# Side-chain replacements in a minibinder for a bacterial nucleotidyltransferase family protein

The starting design is a helical, 91-residue minibinder that sits against a bacterial nucleotidyltransferase family protein, mainly through its first two helices. All structures and binding outcomes here are computed, not measured.

Target: MQLRALYPDFREFLRLLNENGAEYLLIGGYAVGYYGYVRATADMDVWVSTSAENAERVRQALAQFGFAADASQIRFEPGDIYRLGVPPYRLEIVTEIDGVEFAECYARRVMVEVDGLAIPVIDLLSLRKNKLASGRPKDLADLAALPEPDDS

Starting design: GISYFRLMLFAQNLYLKYKDDPEKGKFYENLYFKYALKVIAKNQFGSEKLLEMVESMSPKTASKAFKYIDKNVDWEDLTAEMFEKILKEFQ

Predicted starting complex, target first:
């Protein structure tokens, strides 16, 4: 299983999250692509912890990334979703996803290296649980592209 | 140089800052979507031809083309040929 090469600006955002010590998980289409095969997507979905400390670290990464003027307005409260850019080059920062809890998924995180960058990816079982709970046609299609949980 | 992705985000910030100003808000919204098309032309398709087509469009025309794609096309299915045809319709 391999993570696709990241679009340079997406890689830079993850690098800044790492440098600031932010807790996050790469989810969505990039995570599906890691466990499955085939993806022509440029959207990147990042799930962040909502602790006050983590919110500040994410805000610092956003400020360093060049989103400083609005970073202080971002609260990262449970349920918040922040979208930077537009498809297919949208960075989506989420605080909750269906069917799973951040602390449990973060403890199970799969560390993947891409060009010297260490990236925490949601584990396969949690990803499958999330897609099933979300249940939209696209989520079920993603679930169908994922390997069975006992193929490990 | 600064990337078109960063220029797109810069325009998004200005749109958000001026969203309650009908003139400036619309101007930066249109600019934001024009940069979004430039990102697609350069980064997704690697096409100087498509980039030149987008550059020749006004921000207002580019915004209309972007919104057409967003409404009528699954972004994951967008091809360079589809993109080119759509841009030509809005020229």
């Amino acid at each position: 299983m391999q993570l696709r090469a990241l679009y340079p600006d997406f890689r830079e955002f993850l690098r800044l999250l790492n440098e600031n010590g932010a807790e996050y998980l790469l989810i969505g289409g990039y995570a599906v692509g890691y466990y499955g095969y085939v993806r022509a997507t440029a959207d990147m979905d990042v799930w962040v912890s909502t602790s006050a400390e983590n919110a500040e670290r994410v805000r610092q990464a956003l400020a360093q990334f060049g989103f400083a003027a609005d970073a202080s307005q971002i609260r990262f409260e449970p349920g918040d979703i922040y979208r930077l850019g537009v498809p297919p080059y949208r960075l989506e920062i989420v605080t909750e996803i269906d069917g799973v809890e951040f602390a449990e998924c973060y403890a199970r995180r799969v560390m993947v290296e891409v060009d010297g960058l260490a990236i925490p990816v949601i584990d396969l079982l949690s990803l499958r649980k999330n897609k099933l709970a979300s249940g939209r046609p696209k989520d079920l299609a993603d679930l169908a592209a994922l390997p069975e949980p006992d193929d490990s | 140089g600064i990337s078109y992705f960063r220029l797109m985000l810069f325009a998004q910030n200005l749109y958000l800052k001026y969203k309650d100003d009908p003139e400036k808000g619309k101007f930066y919204e249109n600019l934001y979507f024009k940069y979004a098309l430039k990102v697609i032309a350069k980064n997704q398709f690697g096409s100087e031809k498509l980039l030149e087509m987008v550059e020749s469009m006004s921000p207002k025309t580019a915004s209309k083309a972007f919104k057409y794609i967003d409404k009528n096309v699954d972004w994951e299915d967008l091809t360079a040929e589809m993109f080119e045809k759509i841009l030509k319709e809005f020229q």

On binder helix 1, Phe5 and Leu9 meet a hydrophobic patch around target Phe65, while Arg6 forms a salt bridge with target Asp9. Binder helix 2, Phe66 and Trp75 line the target loop running from Gly85 to Tyr89. This design is the first running best.

## Leucine 9 to threonine

Binder Leu9 rests against target Phe65 and Leu84. Could threonine weaken the interaction?

Prediction: Yes, it likely does, and Leu9 stays. The mutant cannot be placed reliably, so its contacts are unknown. A polar hydroxyl may suit this greasy patch poorly.

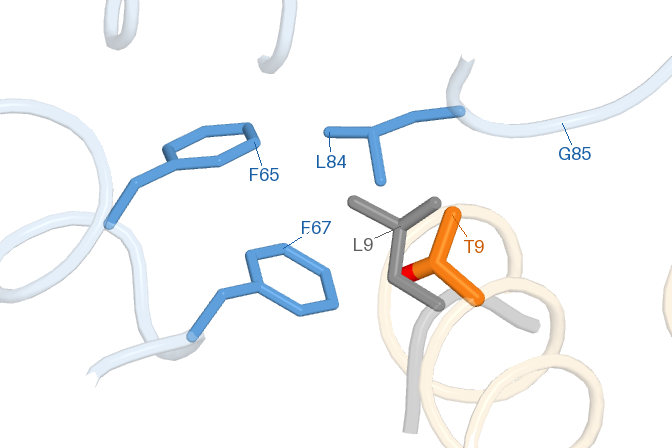
Leucine 9 to threonine, with the old side chain gray, the new one orange, and target Phe65, Phe67, Leu84 and Gly85 blue. Throughout, dashed lines are the polar contacts of just the one model drawn; the discussion ignores those that don't recur across predictions.

## Phenylalanine 5 to tryptophan

Binder Phe5 touches target Asp9, Phe10, Phe65 and Tyr89. What is the verdict on tryptophan?

Prediction: Beneficial, making this the running best. Trp5 additionally reaches target Tyr7, Leu84 and Leu91 and hydrogen-bonds to the Tyr89 backbone. Its larger ring and NH donor probably outweigh losses elsewhere, including hydrogen bonds from binder Gln12 and Tyr32.

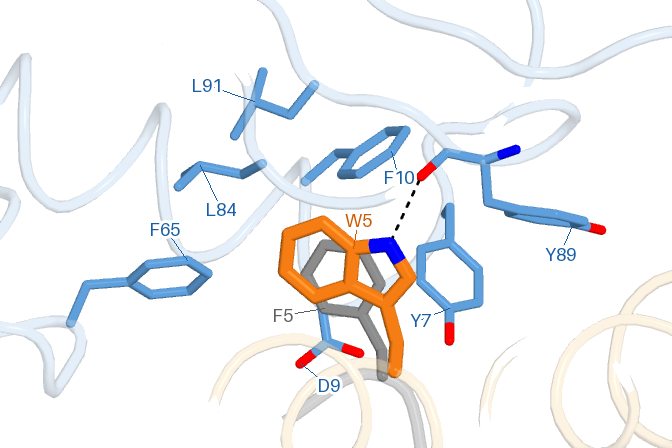
Phenylalanine 5 to tryptophan, among target Tyr7, Phe10, Phe65 and Tyr89.

## Phenylalanine 10 to serine and glutamine 12 to phenylalanine

On helix 1, binder Phe10 grazes target Phe67, and binder Gln12 hydrogen-bonds to the backbone of target Gly85. Are serine and phenylalanine, respectively, a good or bad idea?

Prediction: Bad; modelled binding drops sharply, and neither is kept. Neither new residue holds a steady contact, and binder Met8 leaves target Gly85. The lost hydrogen bond may matter, but the two effects cannot be separated.

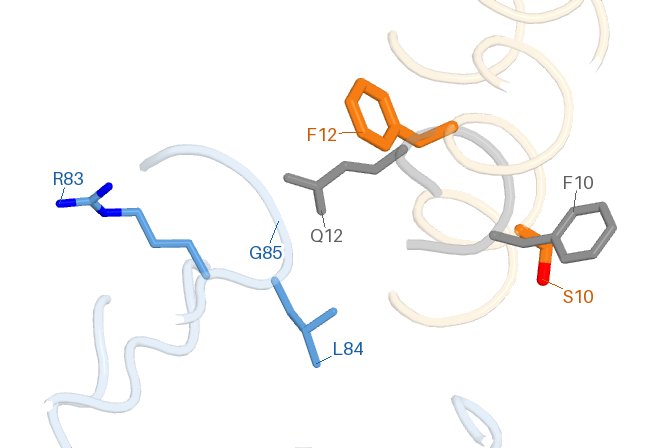
Phenylalanine 10 to serine and glutamine 12 to phenylalanine, with target Arg83, Leu84 and Gly85.

## Glutamate 76 to histidine

In the running best, binder loop residue Glu76 lies against target Arg39, Ala40 and Thr41, hydrogen-bonding to Thr41 and the Ala40 backbone. Can a histidine mutant bind better?

Prediction: No, it should fall far short, so Glu76 stays. His76 keeps only the Ala40 contacts. A carboxylate probably fits better between the target's threonine and positively charged arginine.

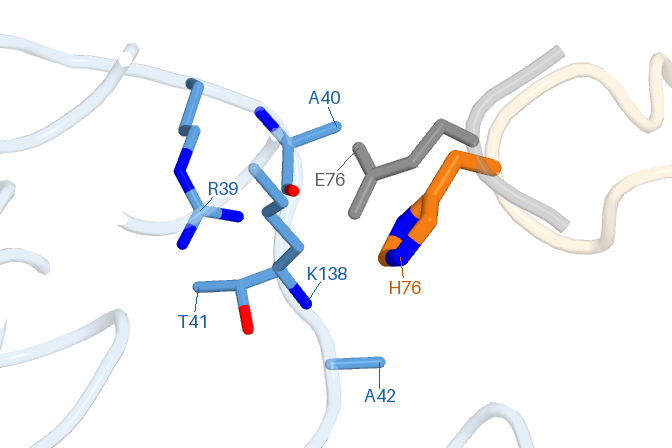
Glutamate 76 to histidine, near target Arg39, Ala40 and Thr41.

## Phenylalanine 66 to tyrosine

Consider tyrosine for binder Phe66, which touches target Val86 from helix 4. Does it raise, lower or preserve binding?

Prediction: It greatly raises computed binding and joins the running best. Tyr66 keeps the Val86 contact and hydrogen-bonds to the backbone of target Pro87, although binder Asn43 loses a bond to target Tyr7. The added hydroxyl likely anchors the ring to the loop.

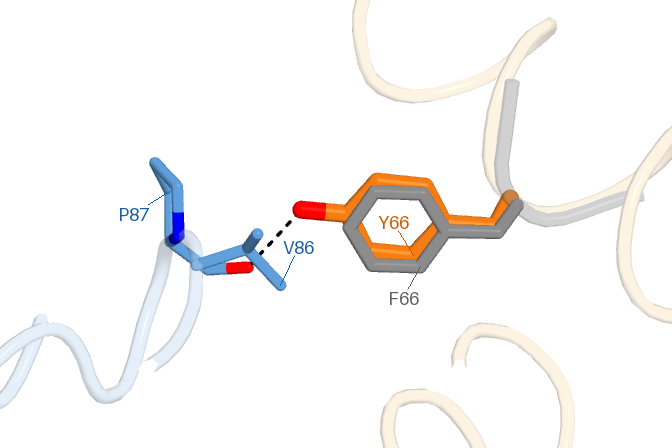
Phenylalanine 66 to tyrosine, beside target Val86 and Pro87.

## Serine 3 to methionine

Binder Ser3, just before helix 1, hydrogen-bonds to target Asp9. Could methionine weaken the interaction?

Prediction: Yes, probably by a lot; Ser3 remains. Met3 only brushes Asp9, and binder Glu76 loses its hydrogen bonds to target Ala40 and Thr41. Methionine has no hydroxyl to offer the carboxylate, which plausibly explains the local loss.

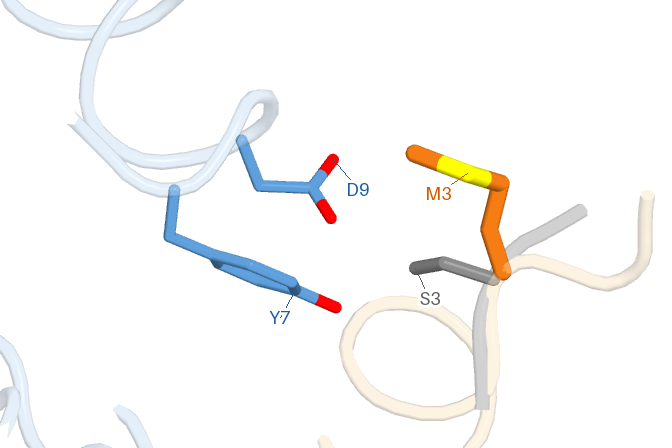
Serine 3 to methionine, near target Tyr7 and Asp9.

## Tyrosine 32 to methionine and asparagine 43 to glutamate

On helix 2, binder Tyr32 touches target Val86, while binder Asn43 meets target Tyr7 and Tyr89, its backbone hydrogen-bonding to the latter. What is the verdict on methionine and glutamate, respectively?

Prediction: Beneficial, and both carry forward. They keep the same neighbours, minus the backbone bond, and binder Phe33 now reaches target Val86. Better packing there may help, though neither replacement can be credited alone.

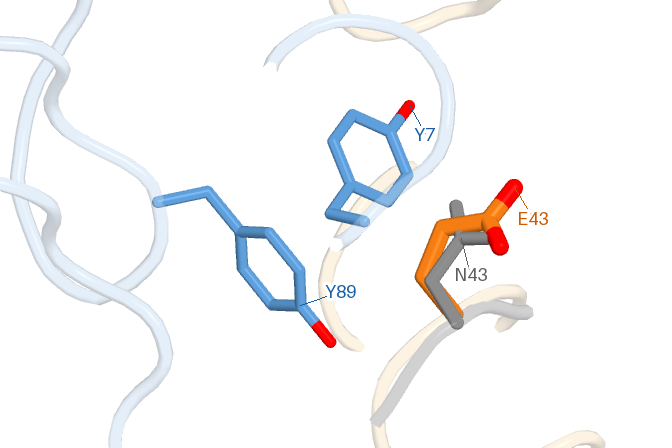
Asparagine 43 to glutamate, with target Tyr7 and Tyr89.

## Tryptophan 5 to isoleucine

Binder Trp5 fills the pocket around target Phe10, Phe65, Leu84 and Leu91. Is isoleucine a good or bad idea?

Prediction: Bad; expected affinity plunges, and Trp5 stays. Ile5 touches just target Tyr7 and Asp9 and loses the hydrogen bond to target Tyr89. Hydrophobicity alone seems insufficient without the ring's reach.

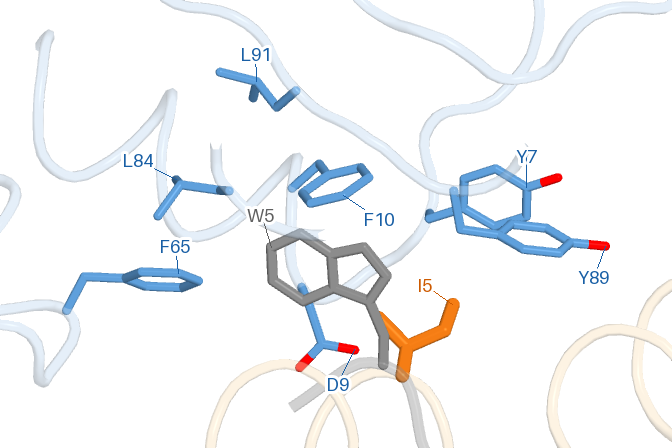
Tryptophan 5 to isoleucine, among target Tyr7, Asp9, Phe65 and Tyr89.

## Tryptophan 5 to tyrosine

Binder Trp5 both fills that pocket and bonds to the backbone of target Tyr89. Can a tyrosine mutant out-bind the running best?

Prediction: No, it should fall short and is set aside. Tyr5 keeps the aromatic neighbours and bonds instead to the backbone of target Leu84, but no longer packs against Leu84 or Leu91. The smaller ring probably fills the space less well. Binder Glu76 also trades its usual polar partners for target Lys138.

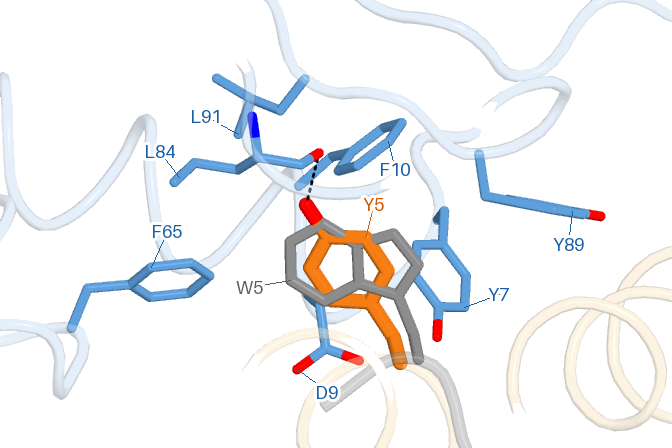
Tryptophan 5 to tyrosine, with target Leu84, Tyr89 and Leu91.

## Valine 39 to leucine and glutamate 43 to aspartate

On helix 2, binder Val39 touches target Tyr89, and binder Glu43 touches target Tyr7 and Tyr89. Consider leucine and aspartate, respectively. Do they raise, lower or preserve binding?

Prediction: They should preserve it, and are not kept. Leu39 reaches both tyrosines, while Asp43 hydrogen-bonds to Tyr7 but leaves Tyr89. Gains and losses may cancel.

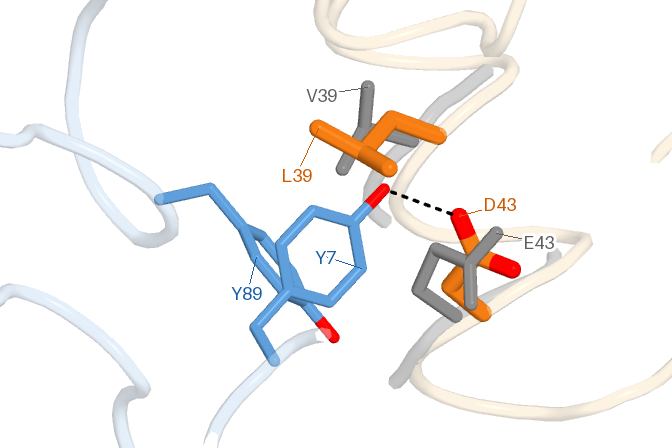
Valine 39 to leucine and glutamate 43 to aspartate, beside target Tyr7 and Tyr89.

## Methionine 32 to arginine

Binder Met32 leans on target Val86. Could arginine weaken the interaction?

Prediction: Unlikely; it should stay similar, so Met32 remains. Arg32 still touches Val86, perhaps through its hydrocarbon stem, and binder Gln12 regains a hydrogen bond to the backbone of target Arg83.

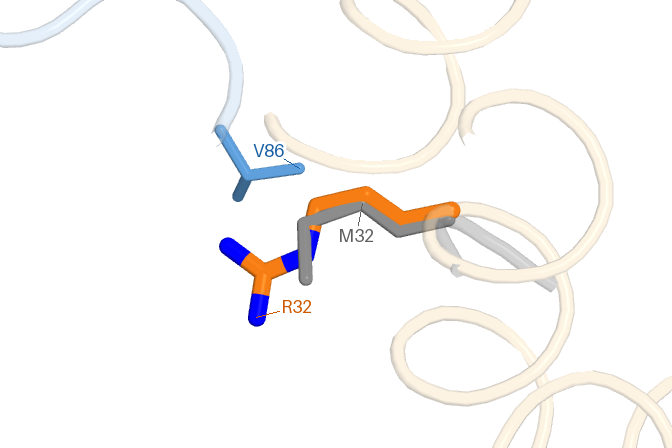
Methionine 32 to arginine, next to target Val86.

## Glutamine 44 to leucine

Binder Gln44, on helix 2, lies against target Tyr89 and hydrogen-bonds to it through its own backbone. What is the verdict on leucine?

Prediction: Neutral, and Gln44 stays. Leu44 keeps both interactions, presumably because a backbone bond needs no side-chain amide.

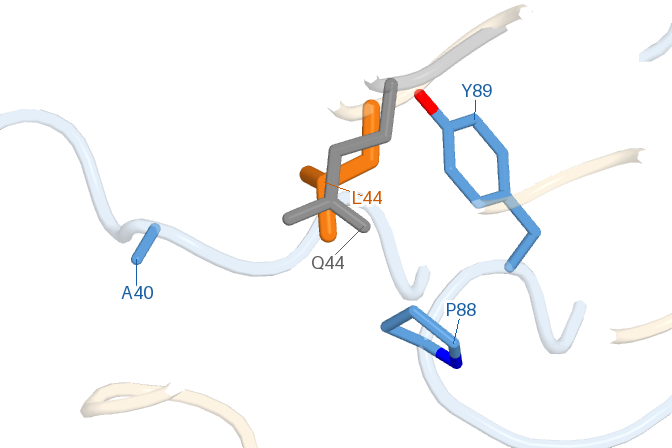
Glutamine 44 to leucine, near target Ala40, Pro88 and Tyr89.

## Tryptophan 75 to phenylalanine

Binder loop residue Trp75 covers target Pro87 and Pro88. Is phenylalanine a good or bad idea?

Prediction: Neither, really. Modelled binding holds steady, and Trp75 is retained. Phe75 touches both prolines, suggesting that a single ring is enough here.

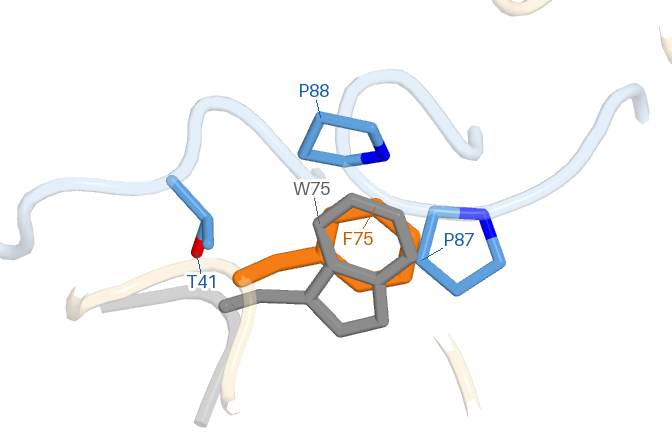
Tryptophan 75 to phenylalanine, with target Thr41, Pro87 and Pro88.

## Leucine 9 to valine

Binder Leu9 now sits against target Phe67 and Leu84. Can a valine mutant out-bind the running best?

Prediction: Yes, it is expected to, and it takes over. Val9 keeps both contacts, while binder Trp5 and Phe10 settle against target Phe67. The shorter side chain may let them approach. Valine resembles threonine in shape, so polarity may explain that earlier loss, although the surrounding design differs.

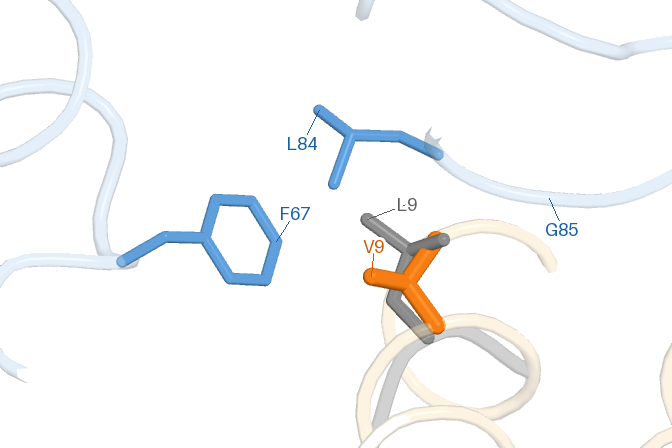
Leucine 9 to valine, near target Phe67, Leu84 and Gly85.

## Phenylalanine 33 to tryptophan and tyrosine 66 to methionine

Binder Phe33 and Tyr66 both touch target Val86, and Tyr66 bonds to the backbone of target Pro87. Consider tryptophan and methionine, respectively. Does binding rise, fall or hold?

Prediction: Computed binding falls, and both are dropped. Trp33 still meets Val86, but Met66 merely skims Pro87. Losing the tyrosine is a plausible cause, given its earlier benefit, though Trp33 may contribute.

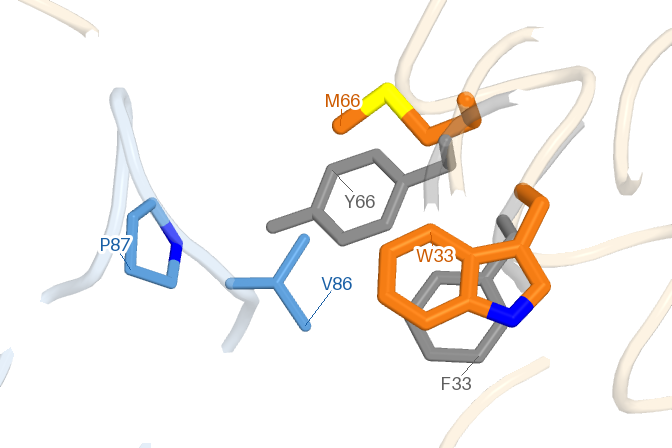
Phenylalanine 33 to tryptophan and tyrosine 66 to methionine, beside target Val86 and Pro87.

## Tryptophan 75 to phenylalanine, with Val9 present

Binder Trp75 still rests on target Pro87 and Pro88. Could phenylalanine weaken the interaction now?

Prediction: Unlikely; it should stay similar, leaving the running best unchanged. Phe75 again meets both prolines, which seem to accept either aromatic face.

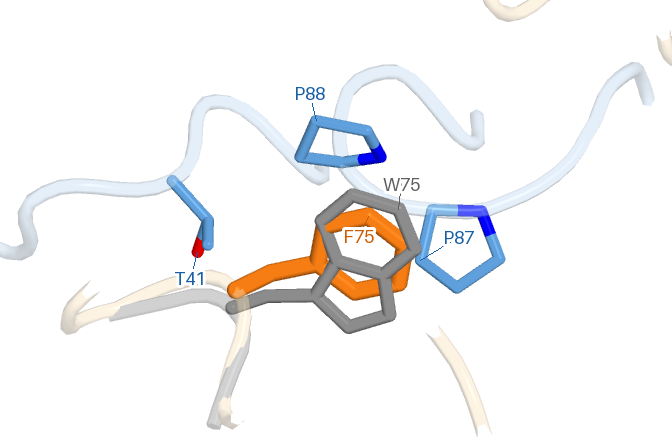
Tryptophan 75 to phenylalanine, near target Pro87 and Pro88.

## Asparagine 13 to aspartate

Binder Asn13, on helix 1, hydrogen-bonds to target Asp70. What is the verdict on aspartate?

Prediction: Neutral, and Asn13 stays. Asp13 loses the bond and brings two negative charges close together. The contacts do not explain why this is tolerated.

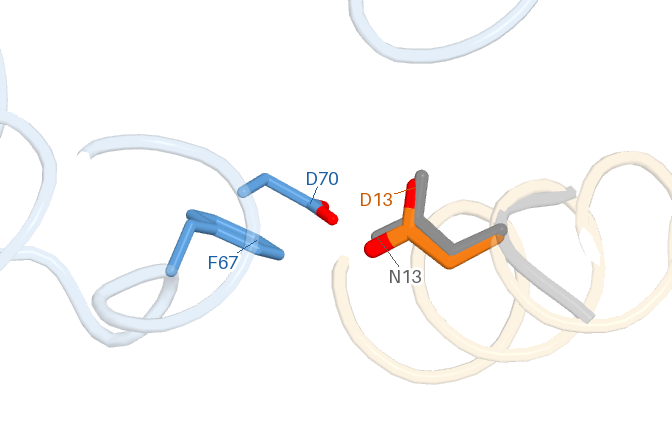
Asparagine 13 to aspartate, with target Phe67 and Asp70.

## Tryptophan 5 to isoleucine, with Val9 present

Binder Trp5 now touches target Phe67 along with the rest of its pocket. Is isoleucine a good or bad idea in this setting?

Prediction: Bad; modelled binding drops steeply, so Trp5 stays. Ile5 contacts only target Asp9, and binder Phe10 leaves target Phe67. An underfilled pocket is again the likely reason.

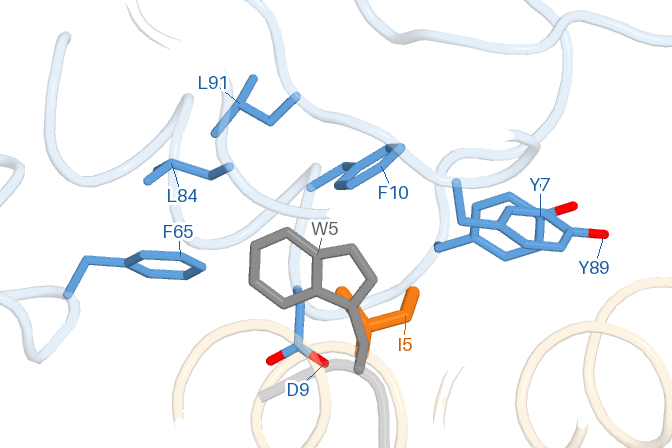
Tryptophan 5 to isoleucine, among target Asp9, Phe10, Phe65 and Leu91.

## The overall best design

Sequence: GISYWRLMVFAQNLYLKYKDDPEKGKFYENLMFKYALKVIAKEQFGSEKLLEMVESMSPKTASKAYKYIDKNVDWEDLTAEMFEKILKEFQ

This design carries Trp5, Val9, Met32, Glu43 and Tyr66. It is predicted to bind far better than the start, with a confidently modelled interface.

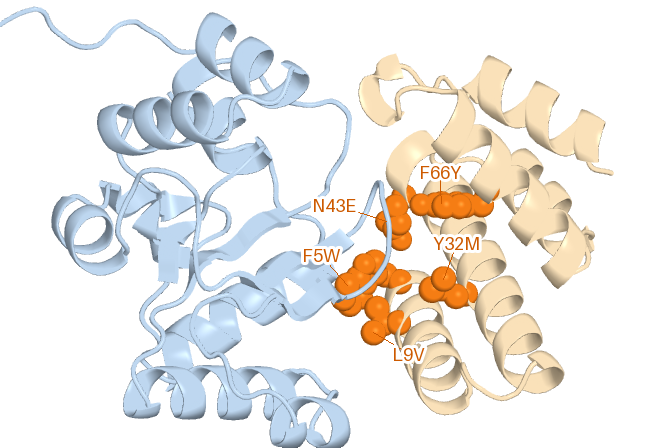
The final complex, with the target pale blue, the binder pale orange and side chains that differ from the start as orange spheres.

## What does this target want from a binder?

The predictions favor two aromatic anchors that also hydrogen-bond to the target backbone: binder Trp5 in the hydrophobic pocket and Tyr66 beside target Val86 and Pro87. They also favor small, nonpolar Val9, with Ser3 facing target Asp9 and Glu76 facing target Arg39 to Thr41. Support for binder Phe10 with Gln12, and Met32 with Glu43, comes only from paired replacements.

Binder positions 13, 32, 39, 43, 44 and 75 accept some variation. The predictions argue against shrinking Trp5, making position 9 polar, or giving up the polar contacts of Ser3, Tyr66 and Glu76.